Engineer: A phenylalanine sits among charged residues on a helical face of our target, dihydroneopterin aldolase from Betaproteobacteria. The binder is a nanobody, numbered sequentially along its chain.

Target: MSVRMIARGIAVEMYVGIRDFEYQTPQTVIVNVEAEAALAYRPRDIGECLDYTRMCDFVHAWKDRPHTELVETLLFDVVEFCFADARVTRVDVEILKPTVIAQADAVGVGMRVTRADYQQLRVNRSAT

Starting nanobody, our first template: QVQLVESGGGLVQAGGSLRLSCAASGLDFEYYSLGWFRQAPGKEREFVAAISFVDDTDYADSVKGRFTISRDNSKNTQYLQMNSLKPEDTAVYYCAASGSSSLRLERDYGYWGQGTQVTVSS

Folding the sequences together gives this model.
């Protein structure tokens, strides 16, 4: 049996991107995340389930960040936050900027990460 | 609204130990990376130690092996255990909190305490 924590449309105002105008004005960043966990029994209260409120609070703390040049940095942070819960086996995350590009409503990046992938990512980051 | 308050500073002989604490109000440390900086008279504030929002730690070379950063999110408090203190560790120590994953620079931190004096006599 598995359960998925789903949080979509988490919005935060922050400075992000590498273009000159992006250093001058904060942008709305949208986070969509899904964390999957294996559960050995039927959950009966919020303390036994993945807590989407903690995910929202984590993203809202990004308002206090200095300028973030690469959105990919934010992807890795969400992945790390989710996998800090040992029950989590898979994370799907995407991070979008509502766009100033006329051809798209939003642009962004996403990752799908298993715990095995995460363990390899941790090894690689420690080696650098 | 947001306040970080350091405590535990004081006078100690070289080779001694001291534990600094920093308690927060108006901010939930659980979602932040935390740090300690210090400033000796006439010098710029310098990085000492940091602990990330997932408890990864980082230390300045000058304190590595002697200082330990930790936190207790249930008490909304972070700590700096300082062992084998040297006269060159004499400084005002500042607690800081960041919503960032980059932790070595003053500009990475949005919230700061008022500082606590640590004096190490020879």
């Amino acid at each position: 049996m598995s359960v998925r924590m789903i949080a979509r449309g988490i919005a935060v105002e922050m400075y992000v991107g590498i273009r000159d105008f992006e250093y001058q004005t904060p942008q709305t960043v949208i986070v969509n995340v899904e964390a999957e966990a294996a559960l050995a029994y039927r959950p009966r209260d919020i303390g036994e389930c993945l807590d989407y409120t903690r995910m929202c609070d984590f993203v809202h703390a990004w308002k206090d960040r200095p300028h973030t040049e690469l959105v990919e940095t934010l992807l890795f942070d969400v992945v790390e936050f989710c996998f800090a819960d040992a029950r989590v086996t898979r994370v799907d995350v995407e991070i979008l900027k509502p766009t100033v590009i006329a051809q798209a409503d939003a642009v962004g990046v996403g990752m799908r990460v298993t715990r095995a992938d995460y363990q390899q990512l941790r090894v690689n980051r420690s080696a650098t | 609204q947001v306040q970080l308050v350091e405590s535990g500073g004081g006078l100690v002989q070289a080779g001694g130990s001291l534990r600094l604490s920093c308690a927060a109000s108006g901010l939930d440390f659980e979602y932040y990376s935390l740090g300690w900086f210090r400033q000796a008279p006439g010098k710029e504030r310098e990085f000492v130690a940091a602990i990330s929002f997932v408890d990864d730690t980082d230390y300045a070379d000058s304190v590595k092996g002697r200082f330990t950063i930790s936190r207790d999110n249930s008490k909304n408090t972070q700590y700096l255990q300082m062992n084998s203190l040297k006269p060159e560790d004499t400084a005002v120590y500042y607690c800081a909190a960041s919503g960032s994953s980059s932790l070595r620079l003053e500009r990475d931190y949005g919230y700061w305490g008022q500082g606590t004096q640590v004096t190490v006599s020879s």

Analyst: That residue is the target's Phe58. Every structure and binding outcome here is computed, not measured.

Engineer: The first mutant combines Tyr31Gln and Gly99Asp. The binder's Tyr31, in CDR1, lies against the target's Arg54, Asp57, Phe58 and Phe81, while Gly99, in CDR3, makes a backbone hydrogen bond to the target's Arg65. What is the expected effect?

Analyst: Binding is expected to diminish greatly. No reliable pose emerges, and the pair alone cannot tell us which mutation is responsible.

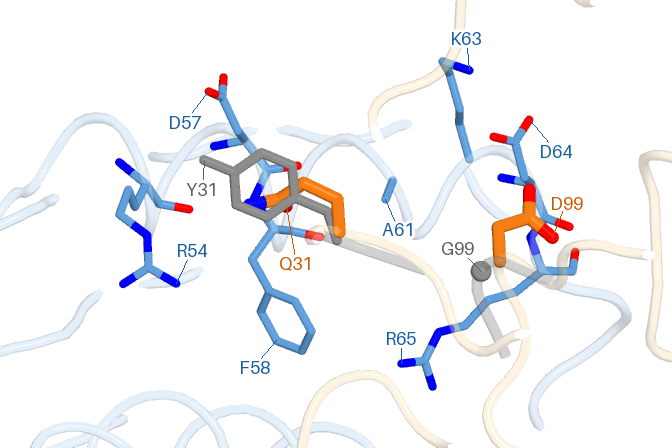
Tyr31Gln and Gly99Asp overlaid on the template's pose near Phe58 and Arg65, with old side chains gray, new ones orange and target residues blue. Dashes in these pictures mark polar contacts in a single prediction; only those that persist from model to model count as bonds in the text.

Engineer: Does Gly99Asp alone, at that Arg65 contact, bind more tightly than the template?

Analyst: No, far less tightly in the prediction, with no dependable pose. A backbone bond needs no side chain, so I suspect crowding, or repulsion from the target's nearby Asp64.

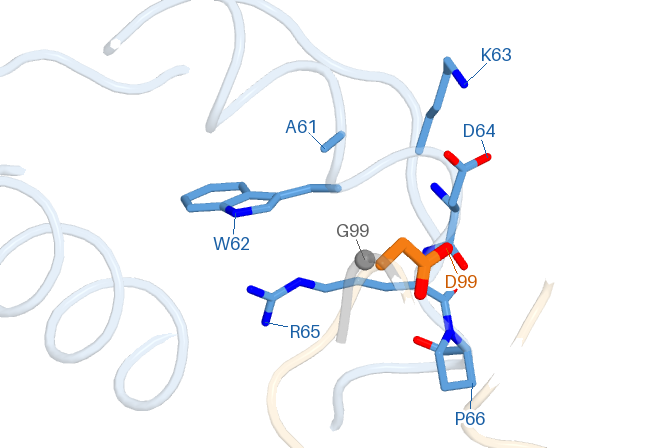
Gly99Asp overlaid on the template's pose beside target Asp64 and Arg65.

Engineer: In CDR2, Phe53 rests on the target's Phe58, Asp77 and Phe81. Does Phe53Leu reduce affinity?

Analyst: Yes, predicted affinity falls sharply, and the pose becomes uncertain. Leucine is hydrophobic too, but probably cannot replace a flat ring against two phenylalanines.

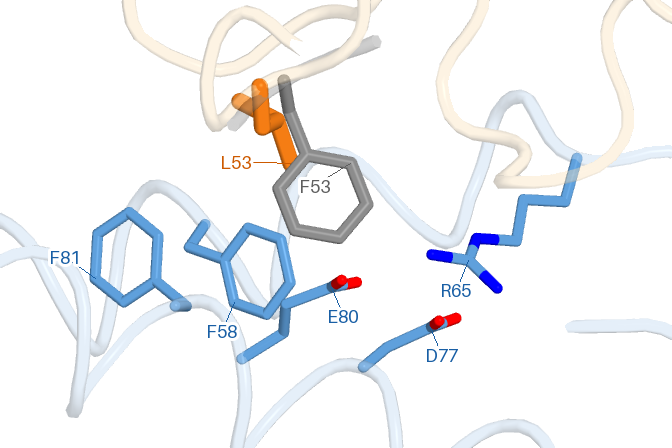
Phe53Leu near target Phe58, Asp77 and Phe81.

Engineer: Tyr31Asn with Tyr32Gln removes the ring on the target's Phe58 and its neighbor, which touches target Ala61 and hydrogen-bonds to Asp64. What should we expect?

Analyst: Diminished binding is expected, with no trustworthy pose. Small amides plausibly cover less surface than the rings, though their separate effects are unknown.

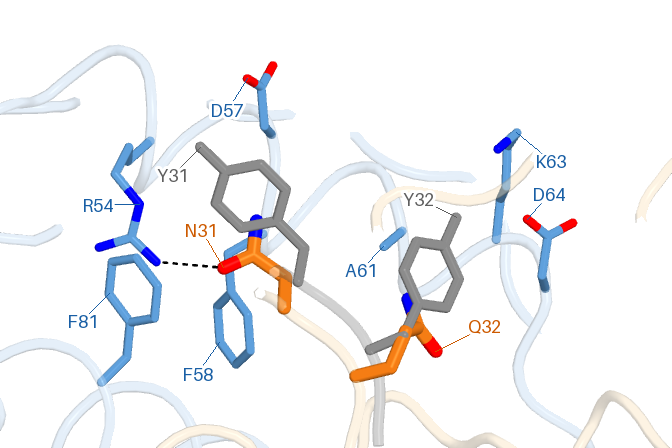
Tyr31Asn and Tyr32Gln near target Phe58, Ala61 and Asp64.

Engineer: Glu30 forms a salt bridge with the target's Arg54, and Phe53 meets its phenylalanines. Does Glu30Asp with Phe53Tyr bind more tightly?

Analyst: No, it is modelled to bind much less tightly, without a settled pose. The shorter acid may miss Arg54, or the added hydroxyl may fit poorly. This mutant cannot distinguish them.

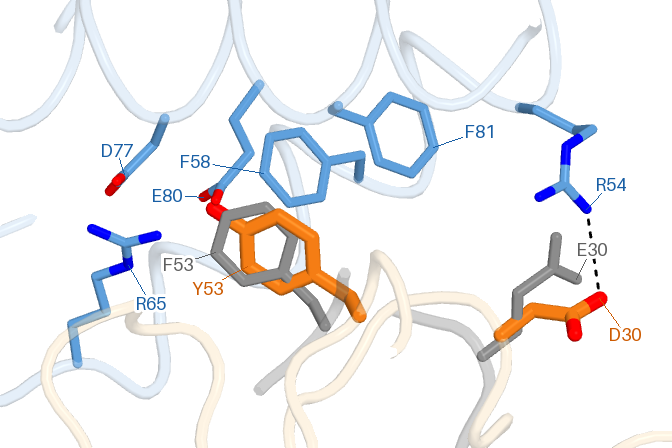
Glu30Asp and Phe53Tyr near target Arg54, Phe58 and Phe81.

Engineer: Tyr31 touches the target's Arg54 and Asp57 as well as the rings. Does Tyr31Glu reduce affinity?

Analyst: Yes, steeply in the prediction, and no pose is convincing. Any attraction to Arg54 apparently fails to make up for the lost aromatic packing.

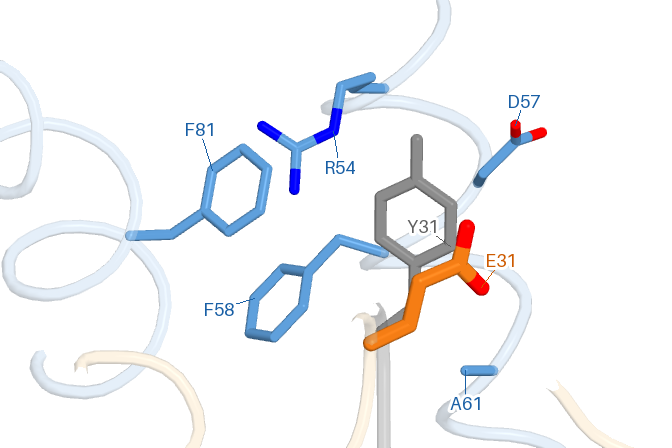
Tyr31Glu among target Arg54, Asp57, Phe58 and Phe81.

Engineer: Ser100 in CDR3 only grazes the target's loop residues Arg65 and Pro66. What is the expected effect of Ser100Thr?

Analyst: Essentially none is expected, so the template stays. Threonine settles against Arg65, but that contact seems to add little.

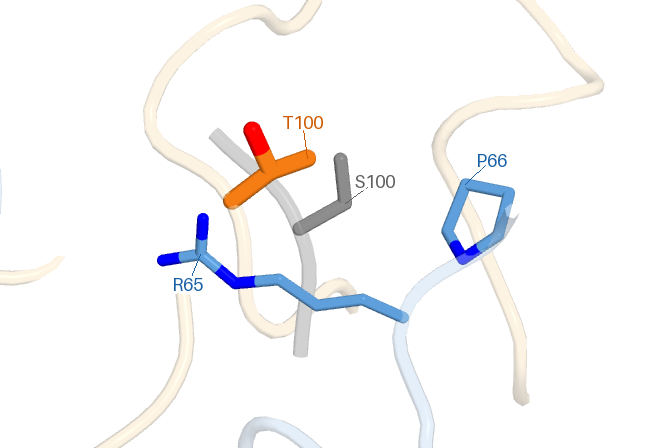
Ser100Thr beside target Arg65 and Pro66.

Engineer: Does Tyr31Lys, putting a positive charge where the ring meets the target's Asp57 and Phe58, bind more tightly?

Analyst: No, far less tightly by prediction, with the pose unresolved. Neither charge substitutes for tyrosine, which suggests the ring itself matters.

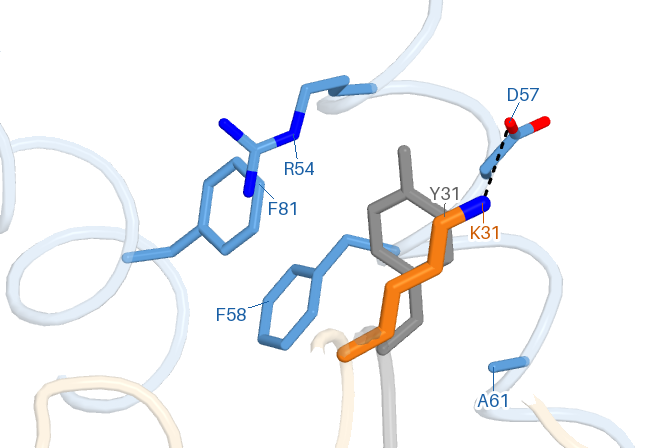
Tyr31Lys near target Arg54, Asp57 and Phe58.

Engineer: Gly110 in CDR3 has no consistent contact with the target. Does Gly110Ala reduce affinity?

Analyst: No, it raises predicted affinity, and this mutant becomes the template. Ala110 packs against the target's Asp64, while the binder's Phe53 gains contact with Glu80 and Ser100 with Arg65. The methyl group may fill a gap or steady the loop.

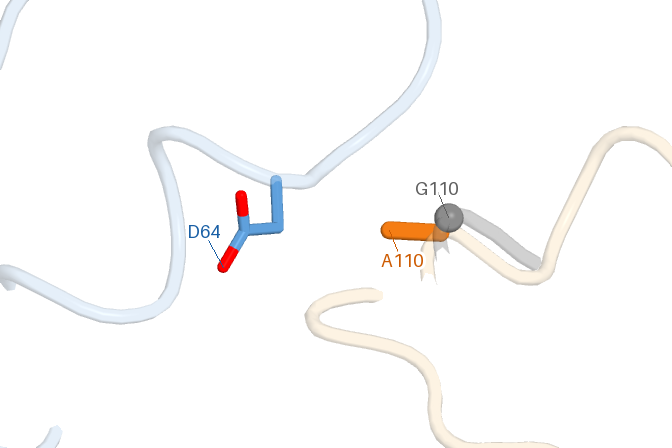
Gly110Ala beside target Asp64.

Engineer: With Ala110 present, Gly99 still bonds to the target's Arg65. What is Gly99Asp expected to do here?

Analyst: It is expected to diminish binding severely, again leaving no reliable pose. Ala110 does not appear to make an acid any more welcome there.

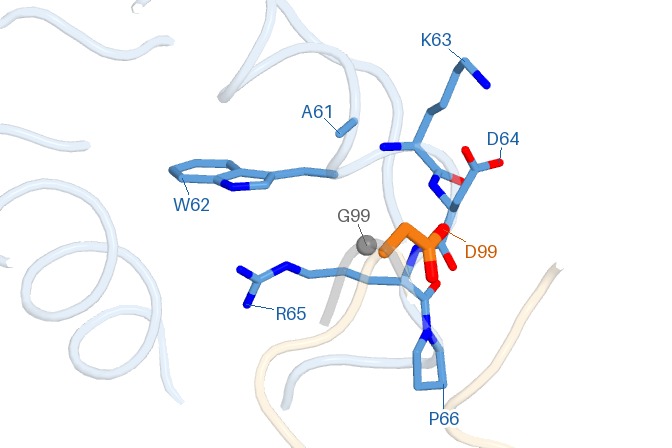
Gly99Asp overlaid on the template's pose near target Asp64, Arg65 and Pro66.

Engineer: Ser101 in CDR3 hydrogen-bonds to the target's Asp77. Does Ser101His bind more tightly?

Analyst: No, less tightly, the model predicts. Histidine only brushes the target's Arg65, Thr73 and Asp77, and the binder's Ser100 loses its packing on Arg65. The ring is probably too bulky to reproduce serine's hydrogen bond.

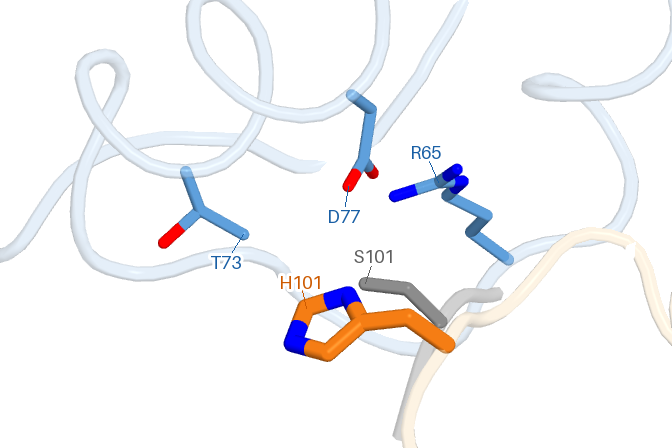
Ser101His near target Arg65, Thr73 and Asp77.

Engineer: Tyr32 contacts the target's Ala61 and Asp64. Asp56, in CDR2, pairs with the target's Arg122 but lies near the like-charged Glu80. Does Tyr32Leu with Asp56Glu reduce affinity?

Analyst: No, computed affinity rises, and both mutations join the template. Leu32 hardly reaches Ala61, and Glu56 keeps the same charged neighbors. The binder's Leu27 and Ser98 now pack against Asp64, with Ser98 also bonding to its backbone. Meanwhile Gly99 and Ser100 lose their hold on Arg65, and Ala110 on Asp64. That rearrangement may explain the gain, but neither mutation can be credited alone.

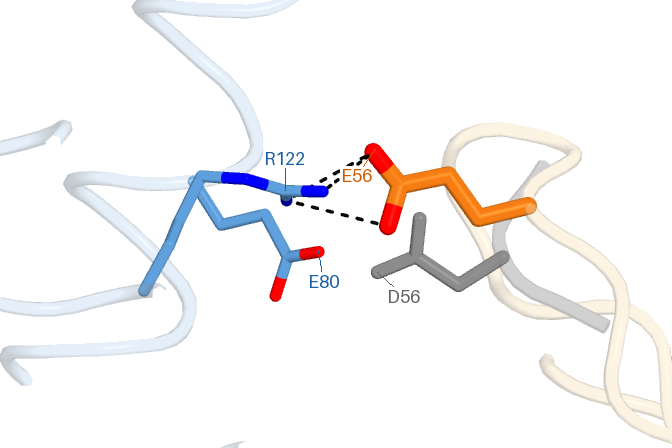
Asp56Glu near target Glu80 and Arg122.

Engineer: Tyr31 still lies on the target's Phe58 and Phe81 in this template. What do you expect from Tyr31Lys now?

Analyst: Greatly diminished binding is expected, with no credible pose. The ring seems just as necessary after the rearrangement.

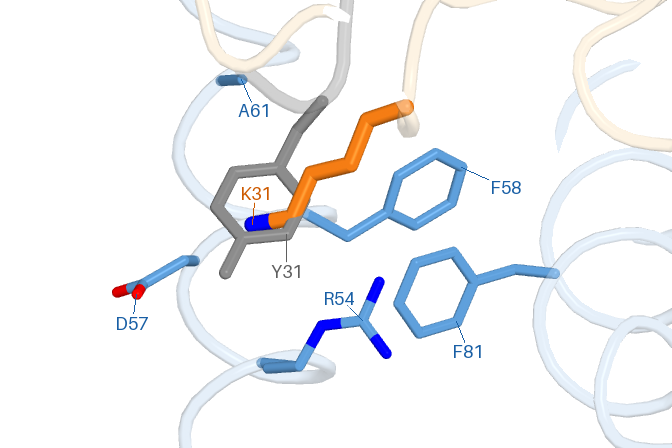
Tyr31Lys near target Asp57, Phe58 and Phe81.

Engineer: Tyr111 in CDR3 packs against the target's Asp64 and hydrogen-bonds to it. Does Tyr111Asn bind more tightly?

Analyst: No, the prediction is much weaker binding and an uncertain pose. Asparagine can form hydrogen bonds, but likely lacks the reach and packing surface.

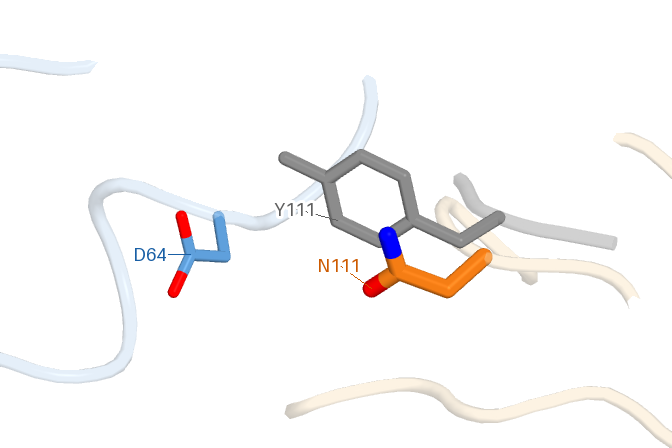
Tyr111Asn beside target Asp64.

Engineer: Leu32 makes only glancing contact with the target's Ala61. Does Leu32Lys reduce affinity?

Analyst: No, it raises modelled affinity, so Lys32 enters the template. It packs along Ala61 and Asp64 and forms a salt bridge with Asp64, which probably drives the gain. The binder's Tyr111 gives up its hydrogen bond to that aspartate but stays against it.

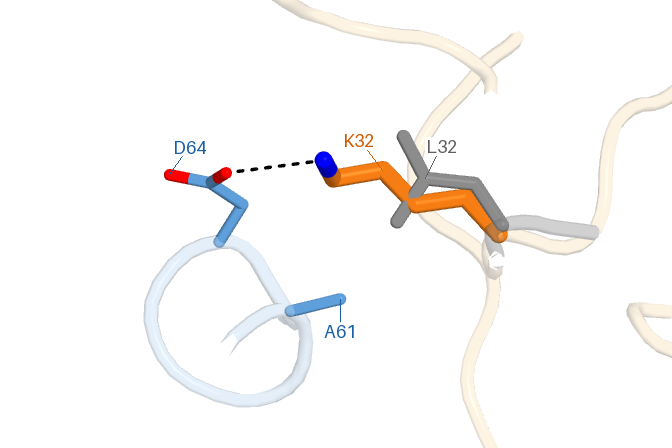
Leu32Lys beside target Ala61 and Asp64.

Engineer: Ser100 is back to skimming the target's Arg65 and Pro66. What is the expected effect of Ser100Asn?

Analyst: Binding is expected to stay about the same, and the template is unchanged. Asparagine rests on Pro66, but as with threonine, touching this loop seems to earn little.

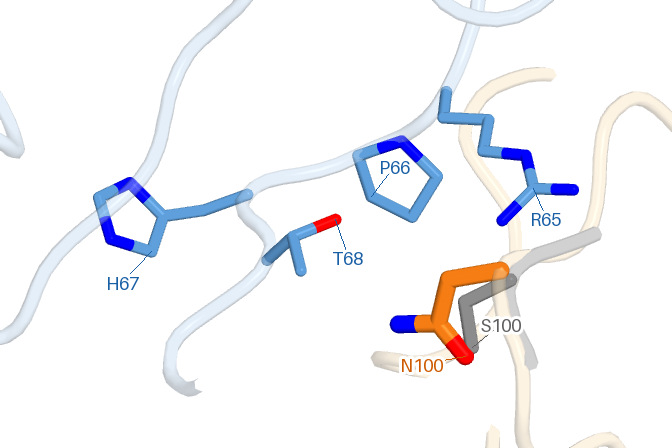
Ser100Asn beside target Arg65 and Pro66.

Engineer: Tyr31Asp with Lys32Val replaces both the ring on the target's Phe58 and the salt bridge to its Asp64. Does it bind more tightly?

Analyst: No, far less tightly as predicted, and no pose is dependable. Both losses could contribute, but they are not separated here.

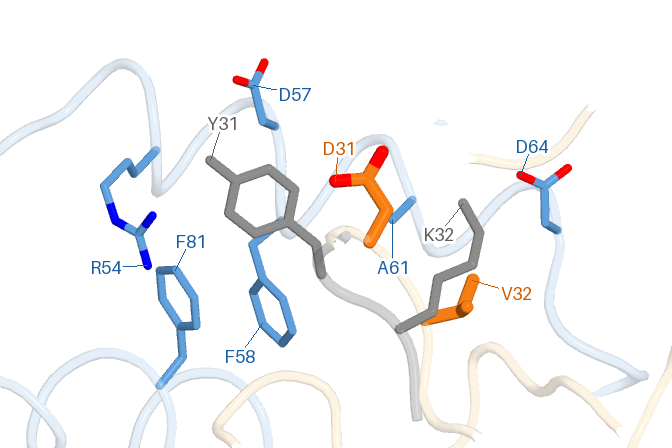
Tyr31Asp and Lys32Val overlaid on the template's pose near target Phe58, Asp64 and Phe81.

Engineer: Ser98 in CDR3 touches the target's Asp64 and hydrogen-bonds to the backbone of Asp64 and Arg65. Does Ser98Leu reduce affinity?

Analyst: Yes, predicted affinity drops heavily. Leucine lies against the target's Pro66 instead, while the binder's Lys32 loses contact with Ala61 and Ser101 its bond to Asp77. A bulky side chain without a hydroxyl probably both breaks the bonds and displaces its neighbors.

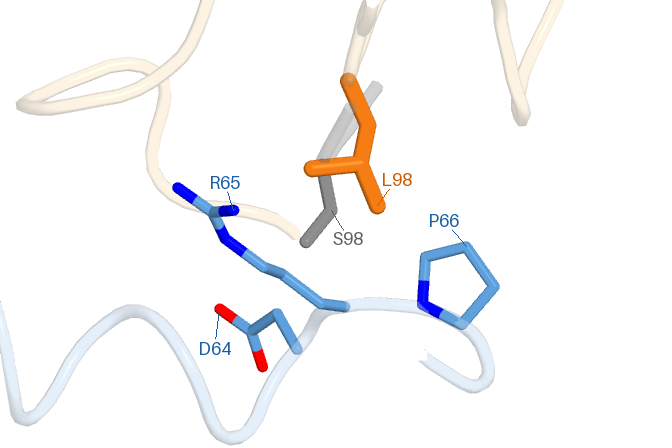
Ser98Leu near target Asp64, Arg65 and Pro66.

Engineer: Which design comes out best overall?

Analyst: The template carrying Tyr32Lys, Asp56Glu and Gly110Ala. It is predicted to bind far better than the starting nanobody, with a confidently modelled interface.

Its sequence is: QVQLVESGGGLVQAGGSLRLSCAASGLDFEYKSLGWFRQAPGKEREFVAAISFVDETDYADSVKGRFTISRDNSKNTQYLQMNSLKPEDTAVYYCAASGSSSLRLERDYAYWGQGTQVTVSS

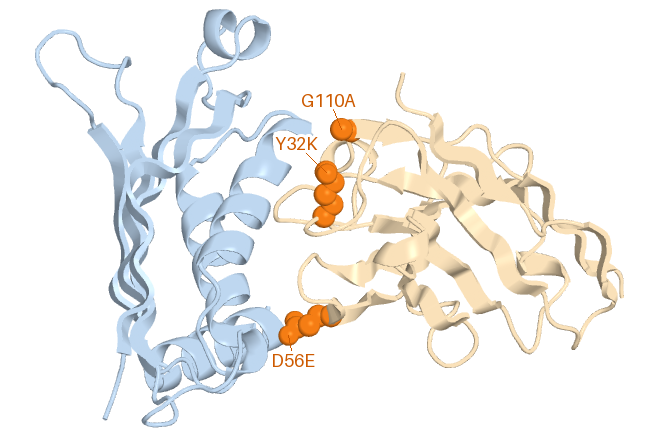
The final complex, with the target pale blue, the binder pale orange and side chains that differ from the start as orange spheres.

Engineer: What does this target want from a binder?

Analyst: The predictions favor aromatic rings against the target's Phe58 and Phe81, supplied by the binder's Tyr31 and Phe53. Around the target's Asp64, they favor lysine at binder position 32 for a salt bridge, tyrosine at 111 for packing, and serine at 98 to bond to the backbone. Another small hydroxyl, the binder's Ser101, suits the target's Thr73 and Asp77. Alanine is preferred to glycine at binder position 110, and an acid at 56 pairs with the target's Arg122, though glutamate's own benefit is unproven. Position 100 tolerates the small polar residues tried.

They disfavor trading Tyr31 for a charged residue, Phe53 for leucine or Tyr111 for asparagine, as well as aspartate at 99 and bulk at 98 or 101.